# Binding a charged helical surface with a minibinder

How does a small protein hold a surface where a little nonpolar area sits among many charges? This site offers leucines and a histidine, bordered by lysines, glutamates and an aspartate. A binder has to cover the nonpolar part while meeting charges of both signs.

The target is a Bacteroidales protein annotated as a nuclear pore complex subunit, possibly one domain of it: MSAMIEPLVIQATHDCPDVILNKEMNCLEISGKALPENPKEFFNPIVDWIKEYAKEPNDETIISFKMEYINSASQKKIHDIILICKEIHERNNPVYIDWYYHPDDDGMKEEGETLSDLVKIPFRFFIY

The starting minibinder is: MLSLEEYRVLLRRLIREGGGFEFMSAFVKEMRRIGTPEARRTKRDMDDLYEELLREEAERRRRQ

Structure prediction before any mutation:
Amino acid sequence: MSAMIEPLVIQATHDCPDVILNKEMNCLEISGKALPENPKEFFNPIVDWIKEYAKEPNDETIISFKMEYINSASQKKIHDIILICKEIHERNNPVYIDWYYHPDDDGMKEEGETLSDLVKIPFRFFIY
Amino acid sequence: MLSLEEYRVLLRRLIREGGGFEFMSAFVKEMRRIGTPEARRTKRDMDDLYEELLREEAERRRRQ
Repeated sequence: MSAMIEPLVIQATHDCPDVILNKEMNCLEISGKALPENPKEFFNPIVDWIKEYAKEPNDETIISFKMEYINSASQKKIHDIILICKEIHERNNPVYIDWYYHPDDDGMKEEGETLSDLVKIPFRFFIY
Repeated sequence: MLSLEEYRVLLRRLIREGGGFEFMSAFVKEMRRIGTPEARRTKRDMDDLYEELLREEAERRRRQ
């Protein structure tokens, strides 16, 4: 029996998003502004968590992005996270990327569409 | 505009160097902005090429 992965919770700052990664509660969410001073330092624990989760994912994986802003370095890391989710999808395990954007934020909608084009797994788009 | 084979050479190098996502993100956004049937076909071809080359790079890294 594999160990249940411990939740990863990061509280938002001025330049880093909130992160809730909890397998037991089936809650995978990243929200807020992503412009960390050191992108590798901020995102590596998240990438590592998702890699470990992917070894034994829940029956259905939904990861939600509710981003107000994403700088280019963070866009690359989000792409990496979604590529790990694609590995789960390729093993016939249901995966959805829930991408939230404000109705008047065409740029954020475009970021989700770009990722959807490049990673080719199910995206679901929501206004909030 | 480069041919698809010229883009293959360029994009393979960029992926190995870590610049593939930035290039593709900008390329796809520009094709969407243009919006013509030709731009949509080019975008589709480049999206497919990117997926192919990402798989190629993952395989290369496994052999090392």

All structures and all gains or losses in binding are computed, and none has been checked by experiment. Each candidate is built on the current lead and compared with it, beginning with the starting design. Every change is in the binder.

## The rim and center of the site

What happens with D48Y, in binder helix 3?

Result: The candidate is a poorer predicted binder. D48 forms a salt bridge with target K120, which neutral tyrosine cannot do. That loss is a likely cause, though the new complex is too uncertain to inspect.

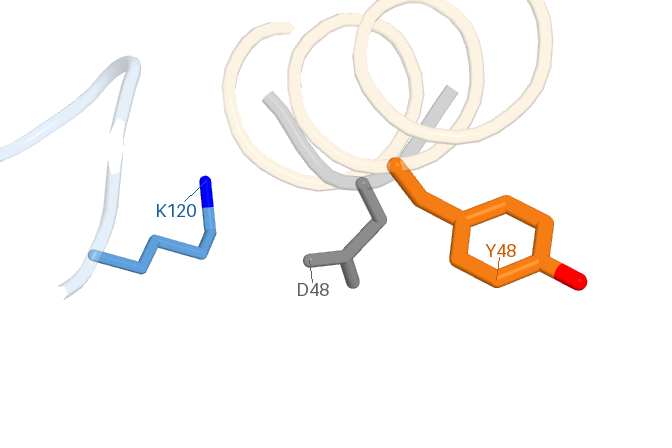
D48Y beside target K120, with the old side chain gray, the new one orange and target residues blue. Each close-up shows one of several predicted models, with close polar atoms joined by dashes; the text goes by what most predictions agree on, which may be fewer bonds.

How do F21E, R32K and D47F fare together?

Result: The set is computed to be strongly unfavorable, with no reliable binding geometry. F21, in helix 2, lies against target Q75, K76, H79, L115 and L118. R32, in the same helix, pairs with target E110 and D117 and hydrogen-bonds to T114, while D47, in helix 3, sits near the like charge of target D117. Glutamate beside leucines looks costly, but the effects cannot be separated.

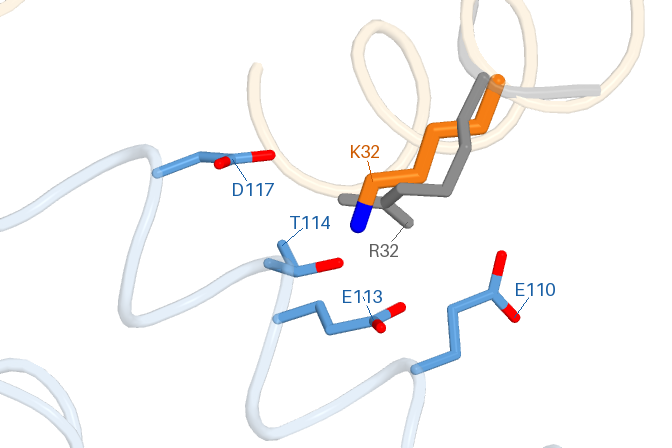
R32K laid onto the earlier pose, near target E110, T114 and D117.

What about F21Q alone?

Result: It is a much poorer predicted binder and cannot be placed with confidence. Glutamine is uncharged, but its polar amide probably cannot replace a broad ring against the target's leucines.

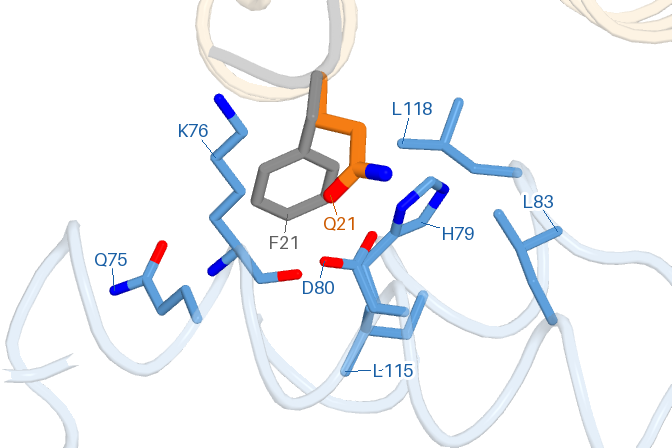
F21Q laid onto the earlier pose, near target H79, L115 and L118.

What does E51R do in helix 3?

Result: The change is computed to be very unfavorable. E51 forms a salt bridge with target K86. Arginine would turn that attraction into repulsion, a plausible explanation even without a dependable structure.

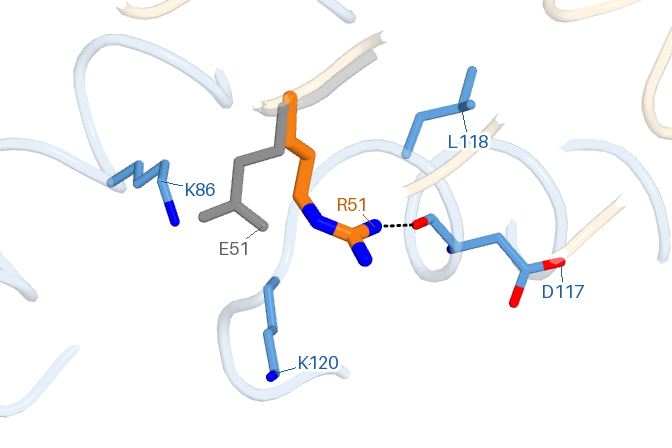
E51R near target K86 and K120.

How does F21L compare?

Result: This is a far poorer predicted binder, with an uncertain position on the target. Leucine is hydrophobic, so nonpolar character alone is apparently insufficient. The size and flat shape of phenylalanine seem to matter too.

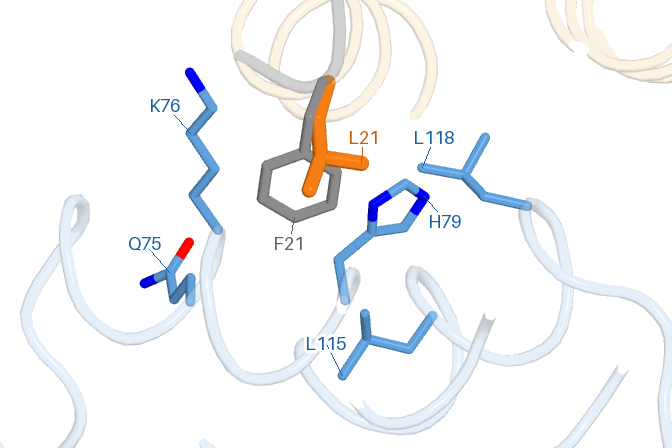
F21L laid onto the earlier pose, near target H79, L115 and L118.

What follows from G18P, K29M and Y50R?

Result: The combination is computed to be highly unfavorable, and its contacts cannot be read reliably. The backbone of loop residue G18 hydrogen-bonds to target K76, K29 in helix 2 pairs with target E111, and Y50 in helix 3 rests on target H79 and L118. Proline restricts the backbone, methionine removes a charge, and arginine puts a charge beside a leucine. Any of these could contribute.

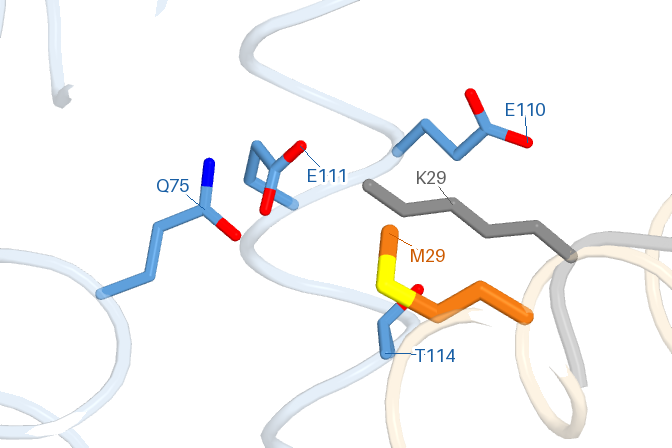
K29M laid onto the earlier pose, near target E110, E111 and T114.

## The surface around target D117 and L118

What is the effect of V28L, in helix 2?

Result: It is a poorer predicted binder. V28 sits against target D117, and the longer leucine may crowd it, although no trustworthy arrangement emerges to show this.

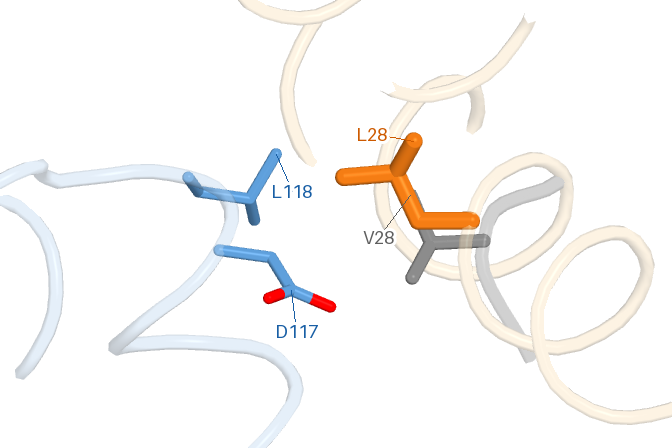
V28L beside target D117 and L118.

And F21R with D47E and Y50W?

Result: The candidate is a much poorer predicted binder, with no settled placement. It puts a charge where F21 meets the leucines, keeps an acid near target D117, and enlarges the ring facing target H79 and L118. Losing F21 could suffice, so we learn little about the other changes.

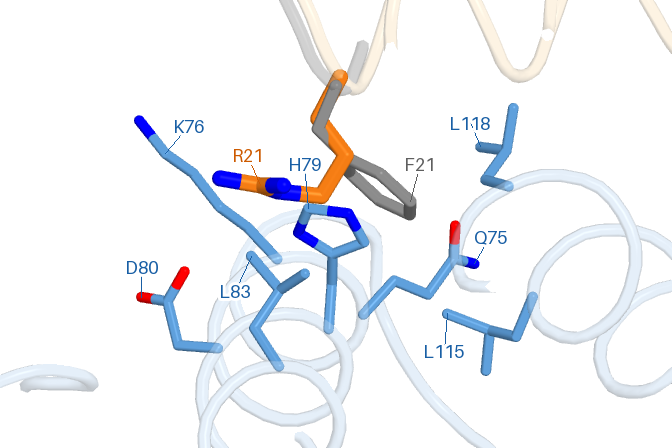
F21R laid onto the earlier pose, near target H79, L115 and L118.

What happens with K43A, in helix 3?

Result: The change is computed to be strongly unfavorable, and the complex becomes ill defined. K43 forms a salt bridge with target D117. Alanine has neither the reach nor the charge, which suggests that this pairing matters.

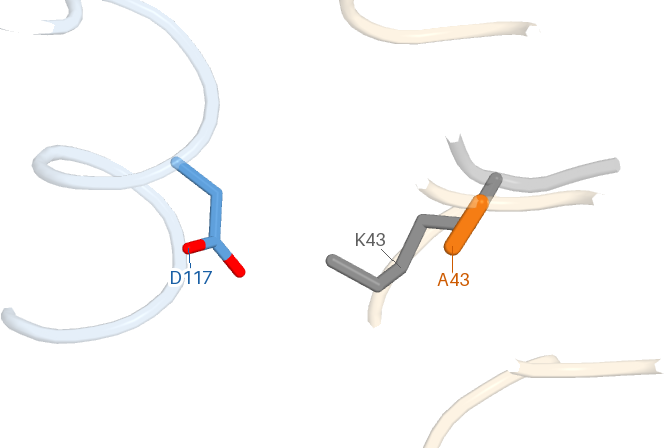
K43A near target D117.

How do F21H, K29R and D48E behave as a set?

Result: They give a far poorer predicted binder whose geometry is in doubt. K29R and D48E keep the charges that pair with target E111 and K120, while histidine offers the leucines a smaller, more polar ring. F21H is the natural suspect, but it is not isolated.

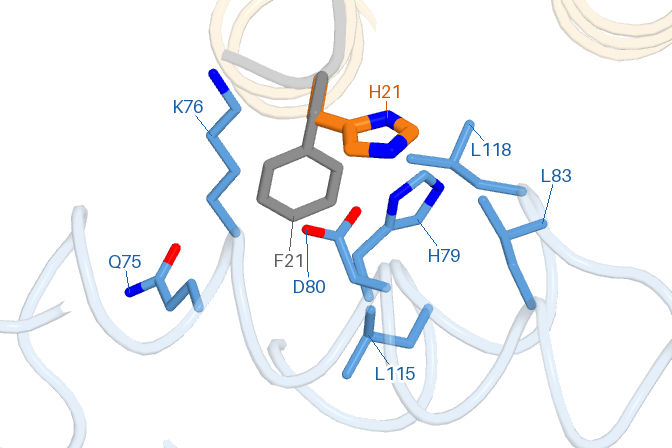
F21H laid onto the earlier pose, near target H79, L115 and L118.

What about K43H?

Result: It is computed to be unfavorable, though less so than alanine, and again cannot be positioned reliably. Histidine is shorter than lysine and mostly neutral, so it probably loses the salt bridge to target D117. Its polarity might soften the loss.

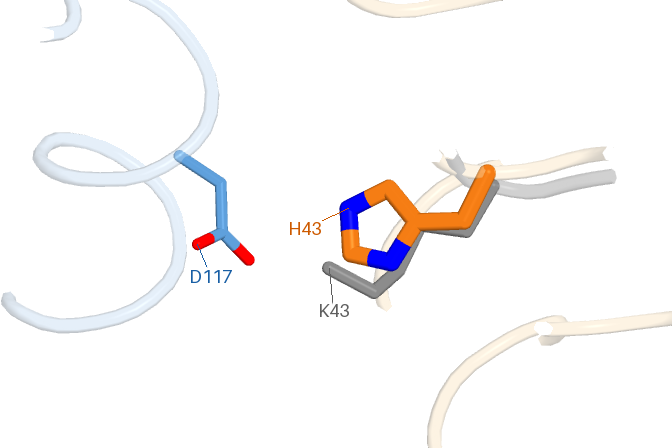
K43H near target D117.

## Helix 3 and the neighboring helix 2 contacts

What does E51D do?

Result: The candidate is a better predicted binder and becomes the current lead. Aspartate keeps the salt bridge with target K86 and adds contact with target K120. Taken with E51R, this suggests that the position needs a negative charge and that the shorter acid fits better.

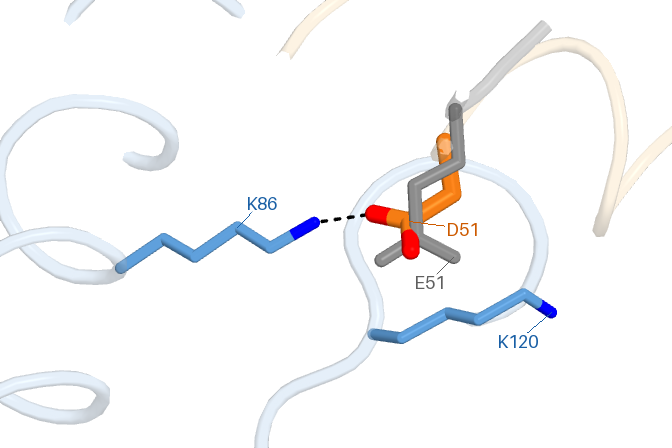
E51D with target K86 and K120.

How do F21Y, R32M and D47N fare on this lead?

Result: Together they are computed to be very unfavorable. Y21 keeps the neighbors of F21, N47 hydrogen-bonds to target D117 and its backbone, and binder V28 gains contact with target T114 and L118. However, M32 only grazes target E113 and T114, the salt bridges of R32 to E110 and D117 are gone, and binder D51 loses contact with target K120. The lost bridges are a plausible cause, though the hydroxyl of Y21 may also carry a cost.

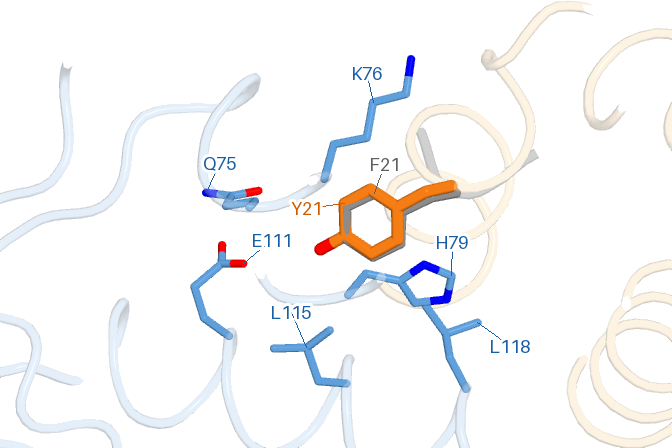
F21Y among target Q75, K76, H79, L115 and L118.

What about A58K, further along helix 3?

Result: Predicted binding is essentially unchanged, and the change is not kept. Alanine has no lasting target contact, whereas lysine forms a salt bridge with target E87. An exposed ion pair may barely repay the cost of displacing water and restraining a flexible side chain.

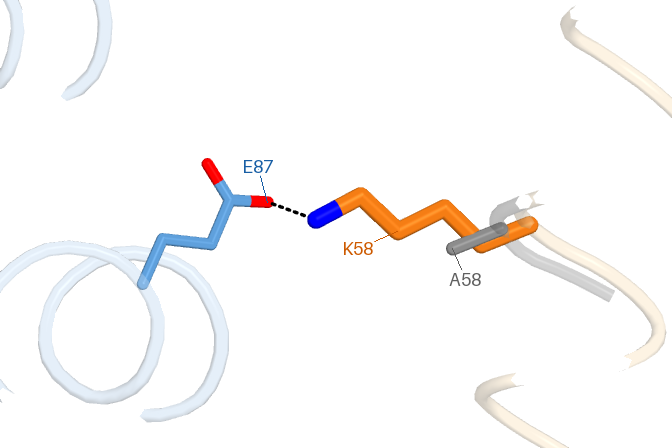
A58K near target E87.

What comes of F21N, D48F and R55H?

Result: This is a much poorer predicted binder, without a credible bound arrangement. It removes the ring at 21, the acid paired with target K120, and the helix 3 arginine paired with target E90. The blame may be shared.

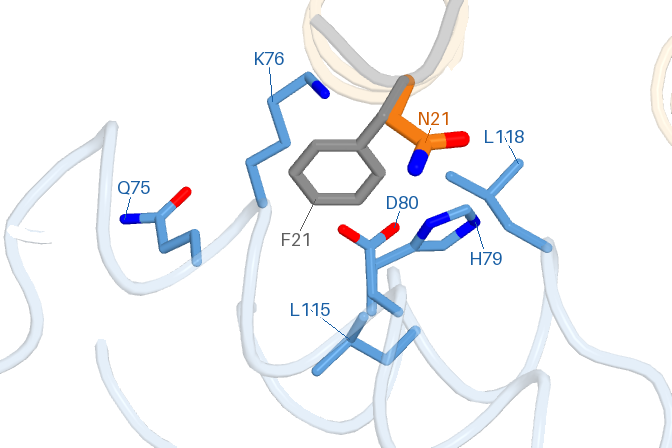
F21N laid onto the earlier pose, near target H79, L115 and L118.

How does R55L fare by itself?

Result: It is computed to be strongly unfavorable, leaving the binder's placement unclear. R55 lies near the like charge of target K86 but forms a salt bridge with target E90. Leucine removes both interactions, and the attraction appears to matter more.

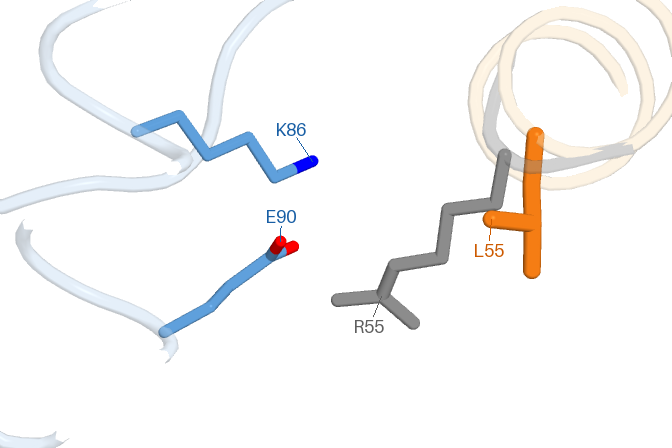
R55L near target K86 and E90.

What happens with F21R, R32E and D47P?

Result: The candidate is a far poorer predicted binder, and its interface is unresolved. Arginine replaces the ring against the leucines, glutamate faces the target acids E110 and D117 that R32 pairs with, and proline may distort helix 3. Each is a possible cause.

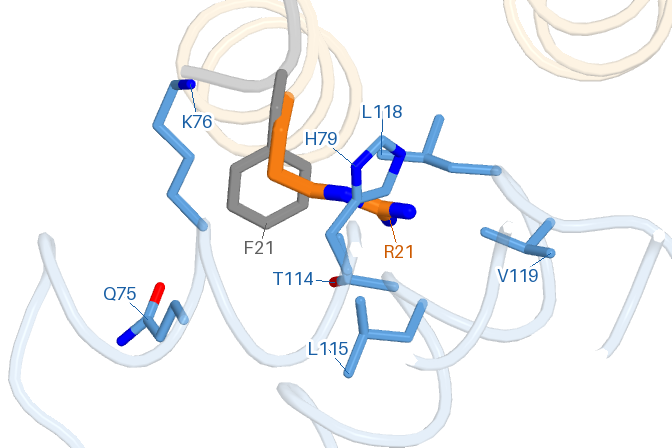
F21R laid onto the earlier pose, near target H79, L115 and L118.

What do T42H, D47L and A58K do together in helix 3?

Result: The candidate is a much better predicted binder and becomes the current lead. Position 42 makes no lasting target contact before or after. K58 now rests against target E87 and pairs with it. L47 keeps contact with target D117, removes the like-charge encounter and reaches target L118. Since A58K alone makes little difference, D47L is the likeliest contributor, but it is never tested separately. The other replacements at 47 all come with a change to F21, so they cannot settle the matter.

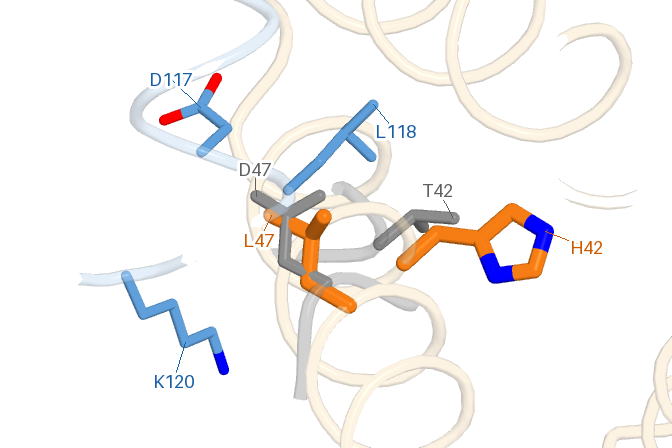
D47L and T42H, with target D117, L118 and K120.

## What this target wants

The best design overall carries T42H, D47L, E51D and A58K. It is a far better predicted binder than the start, with a confidently modelled interface.

Its sequence is: MLSLEEYRVLLRRLIREGGGFEFMSAFVKEMRRIGTPEARRHKRDMLDLYDELLREEKERRRRQ

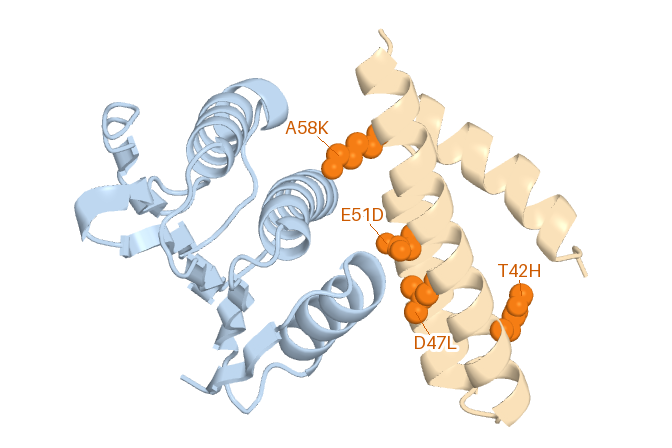
The final complex, with the target pale blue, the binder pale orange and side chains that differ from the start as orange spheres.

At the center, the predictions favor phenylalanine at binder position 21, against target H79, L115 and L118. Binder M24, Y50 and L47 also cover L118, and compact V28 sits beside target T114 and D117.

Around that center, they favor matched charges: binder K43 for target D117, R55 for E90, D48 for K120, and the short acid D51 for K86. Binder R32 and K29 meet the acidic stretch at target E110, E111 and D117, though neither is tested alone.

The predictions argue against smaller or polar replacements for F21, leucine at 28, and removing or reversing the charges at 43, 48, 51 and 55. An extra exposed salt bridge offers little by itself. Replacing an acid that faces another acid with a side chain that reaches nonpolar surface, as at 47, appears more promising.